# Mutating a minibinder against a ComEA family protein

The target was a ComEA family DNA-binding protein from Cellvibrionales.

Target sequence, possibly a single domain: MGLMVMCFGALPMTSFAETPVNINLATAESLAEALEGVGLAKATRIIEYREAYGPFEQIEELASVQGIGQATIDKNRDVIRLQ

Starting minibinder: SLRREIERIIAYLAAEIARAIVARYLANNPEDAGDENDPEKSPNHLFLAAYFPMRKILRRRIYALLQ

Predicted starting complex, target first:
């Protein structure tokens, strides 16, 4: 009885550790996997932006990428890293 | 300080240029001018989309001249 919580393998689901993504270093594939609402096309545009204008300096700068608006930024804010 | 004043000037110029870019875009795309509900076409989004790249370009150029 004392092991009931530990004996149900489904209860200690690995917490969904959100996988942070560094938007200045990640590949397009990693961005598409980590960012909700960002598919490969949008992720490629993120790469193109940082190659053209240099590293992102703040999270809100993602709004300069076509197809990425404030709603997308807000729902992914907890996983976006600049460093 | 001088750096703080330089950054203020960079932000001001970037904002003026971004407003001009947005005005030109909307003049050339009148179907987008009334679409305030599209988050990618809102006036605020269009401004930010031009502002950040312009601010980065200006900062790079201005500090290169100050070397």
């Amino acid at each position: 009885m004392g092991l009931m919580v530990m004996c149900f393998g489904a209860l200690p689901m690995t917490s969904f550790a959100e996988t942070p993504v560094n938007i200045n270093l990640a590949t397009a594939e990693s961005l598409a996997e980590a960012l909700e609402g960002v598919g490969l096309a949008k992720a490629t545009r993120i790469i193109e932006y940082r190659e053209a204008y240099g590293p992102f300096e703040q999270i809100e700068e993602l709004a300069s990428v076509q197809g990425i608006g404030q709603a997308t930024i807000d729902k992914n804010r907890d996983v976006i890293r600049l460093q | 300080s001088l750096r703080r004043e330089i950054e203020r000037i960079i932000a001001y110029l970037a904002a003026e240029i971004a407003r001009a870019i947005v005005a030109r875009y909307l003049a050339n795309n009148p179907e987008d001018a009334g679409d305030e509900n599209d988050p990618e076409k809102s006036p605020n989004h269009l401004f930010l989309a031009a502002y950040f790249p312009m601010r980065k370009i200006l900062r790079r150029r201005i500090y290169a001249l100050l070397q």

All structures and binding effects described here were predicted by computer, not measured.

Round 1. A49F, P53L and K56I put larger hydrophobic groups on the binder's third helix. The starting design had no reliable placement on the target, so the old residues had no assignable contacts. The modelled interface deteriorated. The mutant could not be placed either, leaving the cause unclear.

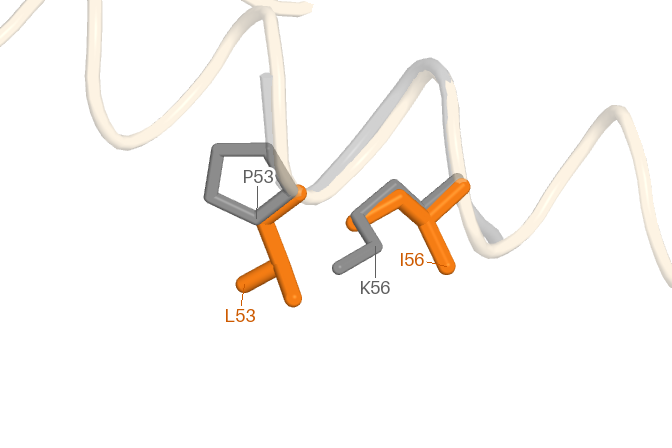
K56I and P53L, with the old binder laid onto the new pose, old side chains in gray and new ones in orange; target residues, blue in the close-ups, are too distant to appear here. Dashes in these pictures mark polar contacts in a single prediction; the description keeps to bonds found in a majority of the models.

Round 2. E31G removed an acidic side chain with no known partner from the second helix. The modelled interface was essentially unchanged. The binder's position stayed uncertain, and the starting design remained the baseline.

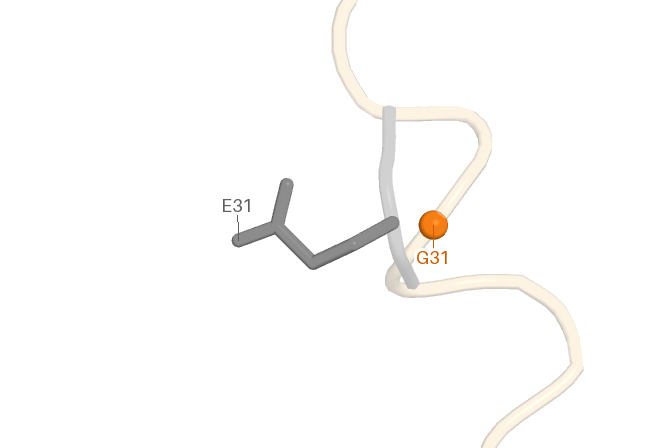
E31G, with no target residue near enough to draw.

Round 3. K56L swapped a third-helix lysine, also without defined contacts, for leucine. This made the modelled interface worse, though neither version docked convincingly enough to show why.

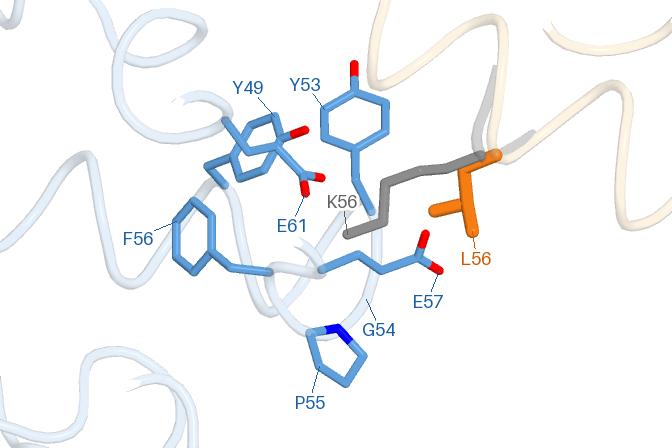
K56L beside target Tyr53, Glu57 and Glu61.

Round 4. P39D and E40Q altered the loop before the third helix, and Y63R changed that helix near its end. None of the old residues had an established partner. The modelled interface improved greatly, and all three mutations entered the baseline. Asp39 lay against target Gly69 and Gln70 and hydrogen-bonded to the backbone of Gln70 and Ala71, plausibly because a carboxylate suits the free amide groups at the start of a helix. Gln40 met target Gly67 and Ile68, bonding to the Gly67 backbone. Arg63 made no lasting contact, but the three contributions could not be separated.

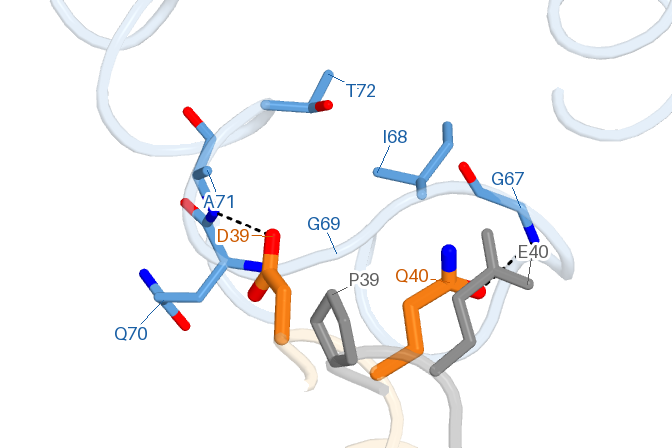
E40Q and P39D along target Gly67 through Thr72.

Round 5. G34D changed a second-helix position with no regular partner, alongside A49V and R55K in the third helix. The backbone of Ala49 had hydrogen-bonded to target Ser64, and Arg55 had formed a salt bridge with target Glu57. The modelled interface worsened. Val49 touched Ser64 without that bond, Lys55 only grazed Glu57, and the binder's loop lost hydrogen bonds to target Gly67 and Ala71. Branched valine may have crowded a close approach.

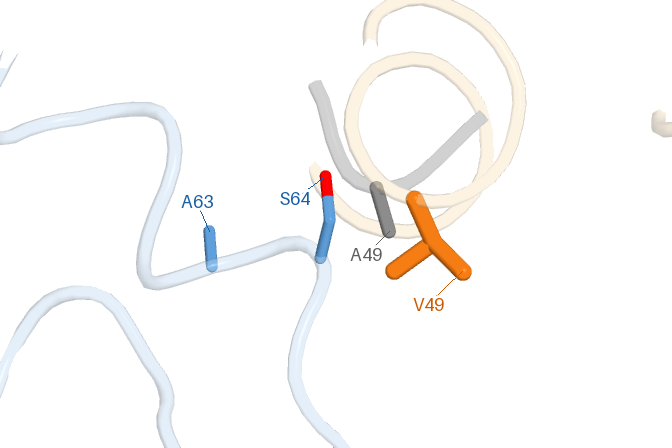
A49V next to target Ala63 and Ser64.

Round 6. D38G and Q40G stripped side chains from the loop, while F52P put proline in the third helix. Asp38 had no persistent contact, Gln40 had engaged target Gly67 and Ile68, and Phe52 had rested on target Gln58, Glu60 and Glu61. The modelled interface deteriorated sharply, and the binder lost its defined position. A looser loop, a distorted helix and the missing ring could each have contributed.

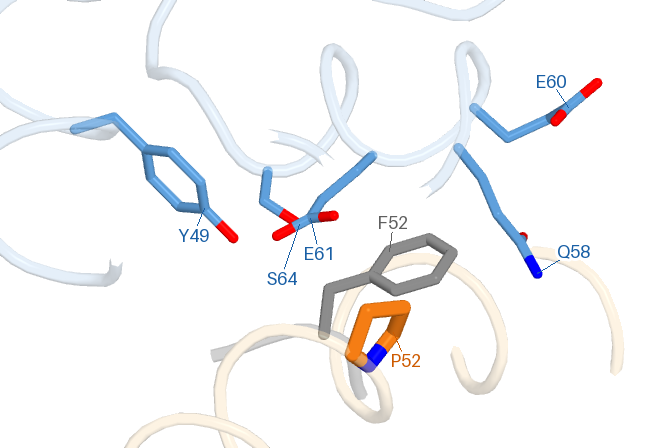
F52P facing target Gln58, Glu60 and Glu61.

Round 7. D38G and Q40G came again, this time with R4S in the first helix. Of the old residues, only Gln40 had consistently touched the target, at Gly67 and Ile68. A large deterioration of the modelled interface followed. Gly40 kept neither contact, and Asp39 lost its hold on target Gly69 through Ala71. New contacts from binder His45 to target Ile68 and binder Pro53 to target Tyr49 did not compensate. The glycines probably left the loop too flexible to position Asp39.

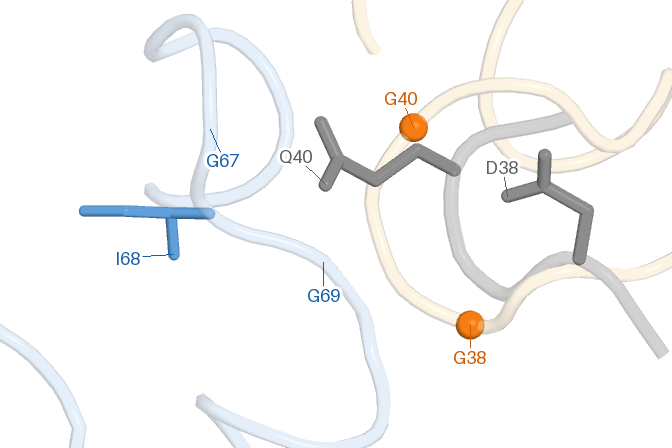
Q40G and D38G near target Gly67, Ile68 and Gly69.

Round 8. Q40E charged the loop residue beside target Gly67, joined by H45Y and K56Q in the third helix. His45 had touched target Ala63 and bonded to its backbone. Lys56 had hydrogen-bonded to the backbone of target Tyr53, Gly54 and Pro55, lain against Tyr53 and Glu57, and formed a salt bridge with Glu61. The modelled interface became far worse, with no dependable binding mode. Losing a positive charge among carbonyls and carboxylates was a likely cause, although it was not isolated.

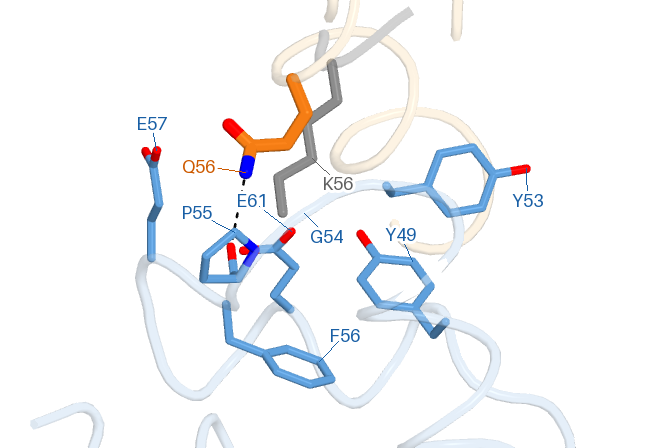
K56Q among target Tyr53, Gly54, Pro55 and Glu61.

Round 9. L48Y, P53F and R59I all fell in the third helix. Leu48 had bonded through its backbone to target Ser64, Pro53 had nestled against target Tyr53 and Ser64, and Arg59 had paired with target Glu57. The modelled interface deteriorated badly. The binder shifted: Tyr48 pressed on target Ala63 and Ser64, Phe53 kept only Tyr53, and Ile59 had no stable partner. The loop's hydrogen bonds to target Gly67, Gln70 and Ala71 also disappeared, suggesting that the added bulk or the lost salt bridge had misaligned it.

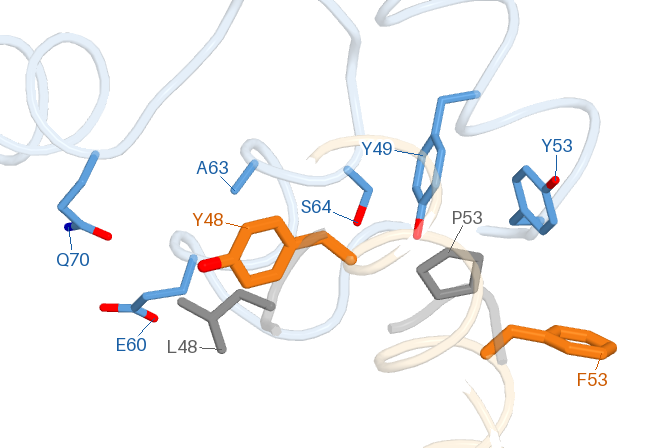
L48Y and P53F with target Tyr53, Ala63 and Ser64.

Round 10. F52R alone replaced the ring lying across target Gln58, Glu60 and Glu61. The modelled interface suffered heavily, and the binder could no longer be placed reliably. Despite its acidic residues, this patch apparently preferred a flat hydrophobic ring against its side-chain carbons to a flexible positive group.

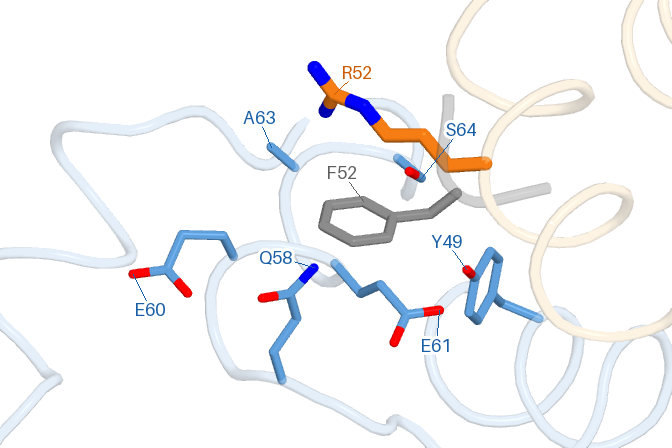
F52R facing target Gln58, Glu60 and Glu61.

Round 11. D39P and Q40E restored the original loop residues, accompanied by nearby S42G. Asp39 and Gln40 had together covered target Gly67 through Ala71, while Ser42 had no regular partner. The modelled interface deteriorated. Pro39 merely brushed target Ile68 and Gly69, and Glu40 touched Gly67 without a hydrogen bond. Third-helix contacts also rearranged, with losses at target Ala63 and Ser64 and gains at Tyr49 and Gln58. The loop's bonds to the target backbone thus seemed to matter.

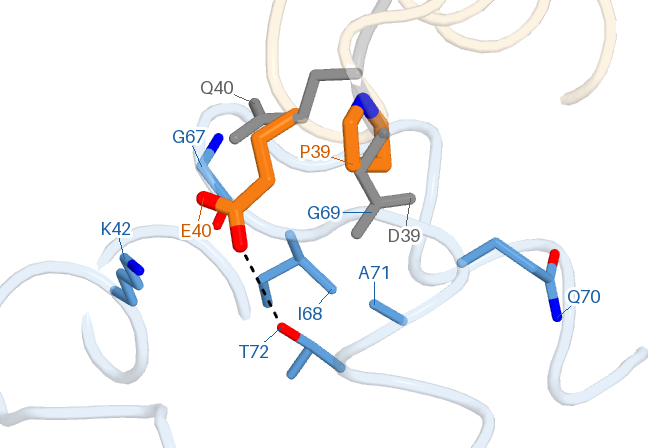
Q40E and D39P along target Gly67 through Thr72.

Round 12. D39M changed the loop residue bonded to target Gln70 and Ala71. In the third helix, N44H replaced an asparagine that had skimmed Gln70, and F52T removed the ring over target Gln58, Glu60 and Glu61. The result was a much poorer modelled interface and no clear docking position. Methionine could not reproduce aspartate's hydrogen bonding, and threonine was probably too small to stand in for phenylalanine.

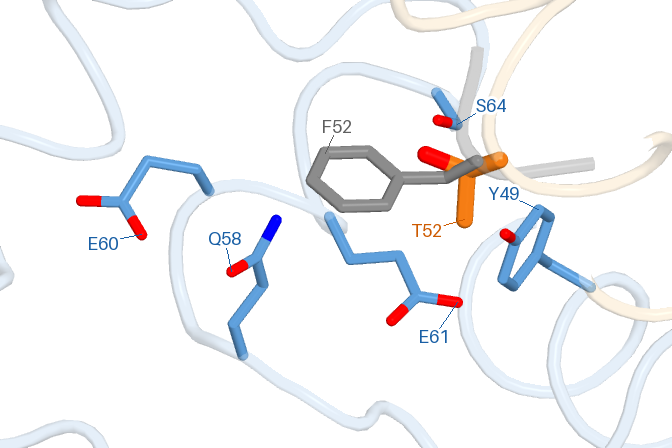
F52T facing target Gln58, Glu60 and Glu61.

Round 13. Q40H and H45W changed the binder residues at target Gly67 and Ala63, respectively. R60L replaced a third-helix arginine that had leaned on target Tyr53 and bonded to the backbone of Ala52. The modelled interface deteriorated steeply, leaving no trustworthy arrangement. Tryptophan may have been too large, and leucine's side chain could not donate a hydrogen bond, but no single cause could be identified.

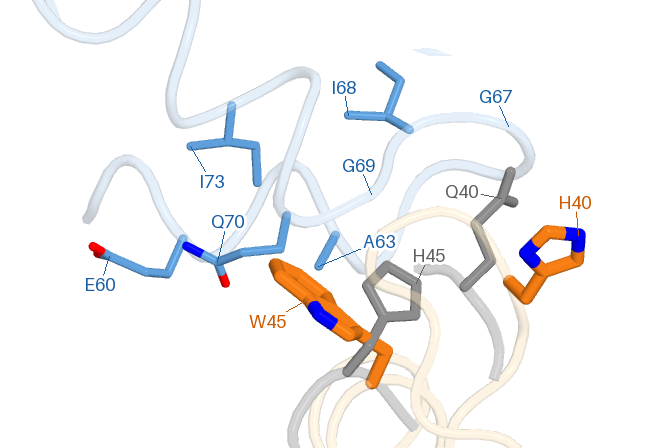
H45W and Q40H near target Ala63 and Gly67 through Gln70.

Round 14. A49P changed only the alanine whose backbone bonded to target Ser64. With it, the modelled interface grew far worse and the binder's placement became uncertain. Proline likely distorted the helix or crowded the target, consistent with the tight fit suggested by valine.

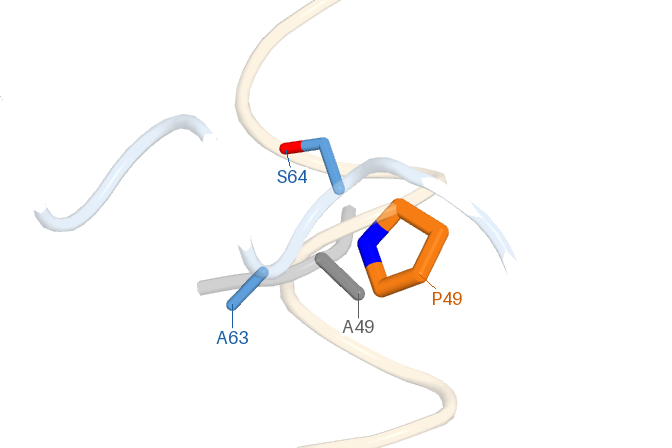
A49P next to target Ala63 and Ser64.

Round 15. A20R added a long, positive side chain to the first helix, where alanine had made no sustained target contact. The modelled interface improved, and the mutation joined the baseline. Arg20 had no regular partner either, so direct contacts did not explain the gain.

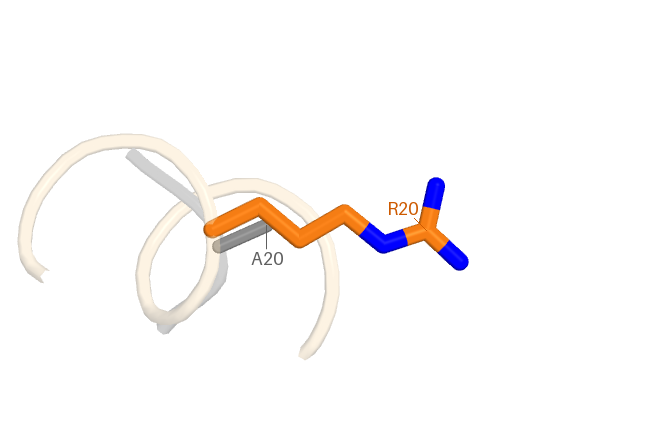
A20R, with no target residue within drawing range.

Round 16. Q40M, F52Y and R59M altered the loop and third helix. In the new baseline, Gln40 had lain along target Gly67 through Gly69, Phe52 had covered target Gln58, Glu60 and Glu61, and Arg59 had bridged to target Glu57. The modelled interface worsened greatly. Tyr52 kept the same neighbors, but Met40 moved to target Gln66, Met59 lost the salt bridge, and binder Ala49 lost its bond to target Ser64. The methionines were plausible culprits, though tyrosine could not be cleared.

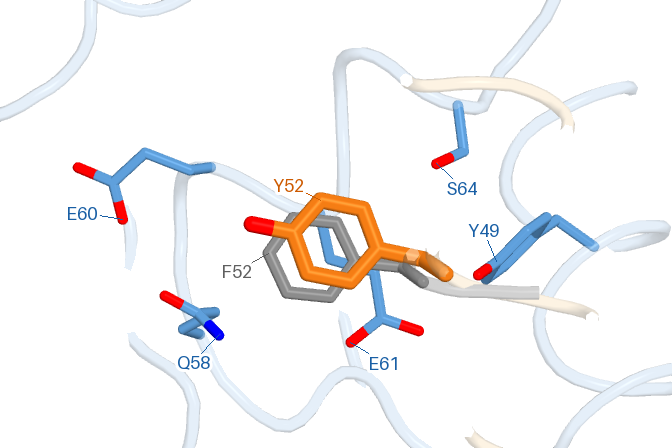
F52Y facing target Gln58, Glu60 and Glu61.

Round 17. R24E and E31G changed residues in the first and second helices that had no steady partners, while R55K shortened a side chain paired with target Glu57. An improvement in the modelled interface carried all three into the baseline. Lys55 only lightly touched target Glu57 and Gln58, and the other two stayed unengaged. The contacts did not account for the gain, but the Arg55 salt bridge appeared dispensable.

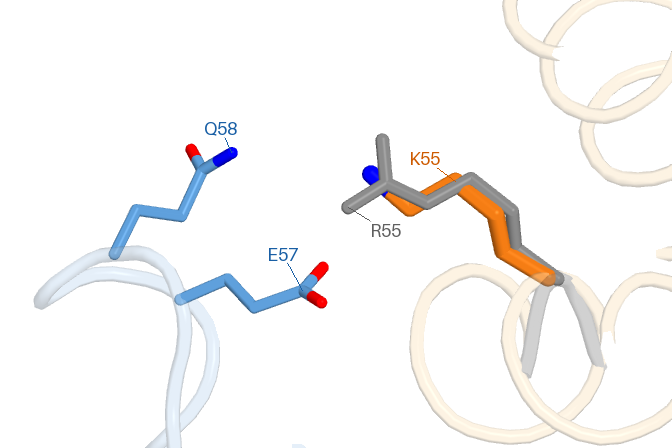
R55K beside target Glu57 and Gln58.

Round 18. A49D, I57Y and R59S changed third-helix residues that had, respectively, bonded to target Ser64, rested on target Tyr53 and paired with target Glu57. The modelled interface deteriorated severely, and no convincing complex remained. Adding an acid and removing a base probably suited this acidic surface poorly, and the new tyrosine may have added crowding.

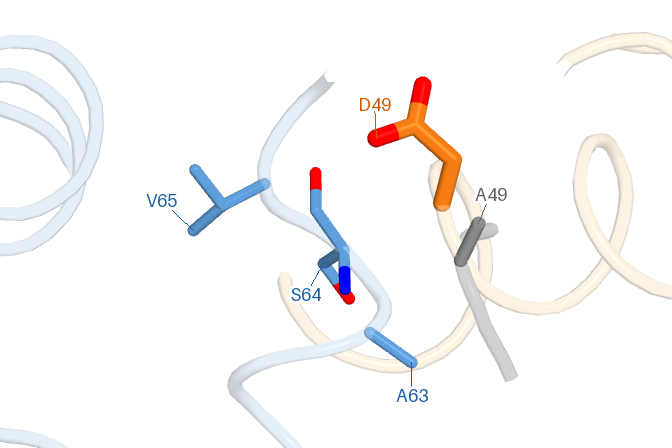
A49D next to target Ala63, Ser64 and Val65.

The best design came from round 17. It carried A20R, R24E, E31G, P39D, E40Q, R55K and Y63R, and its confidently modelled interface was far better than that of the start.

Final minibinder: SLRREIERIIAYLAAEIARRIVAEYLANNPGDAGDENDDQKSPNHLFLAAYFPMKKILRRRIRALLQ

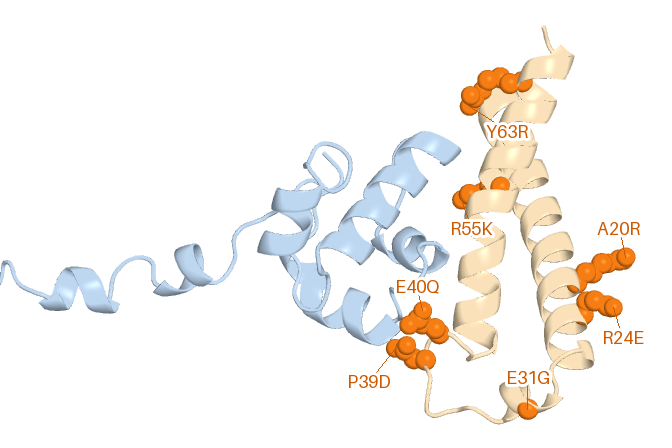
The final complex, with the target in pale blue, the binder in pale orange and side chains that differ from the start as orange spheres.

The predictions favored a binder that combined a polar loop with a closely fitting helix. In the loop, Asp39 and Gln40 hydrogen-bonded to the target backbone at Gly67, Gln70 and Ala71. On the helix, His45 met target Ala63, while the backbones of Leu48 and the small Ala49 bonded to target Ser64. Binder Phe52 laid an aromatic ring over target Gln58, Glu60 and Glu61, and the nonpolar Pro53 and Ile57 sat against target Tyr53. Long, positive binder side chains completed the site: Lys56 at target Glu61 and the nearby backbone, Arg59 at target Glu57, and Arg60 at target Ala52 and Tyr53.

At this interface, the predictions most clearly disfavored proline at binder position 49 and arginine at 52, each tested alone. Combined mutations also argued, less directly, against glycines at 38 and 40, bulkier residues along the helix's contact face, and removing the positive charge at 56, 59 or 60.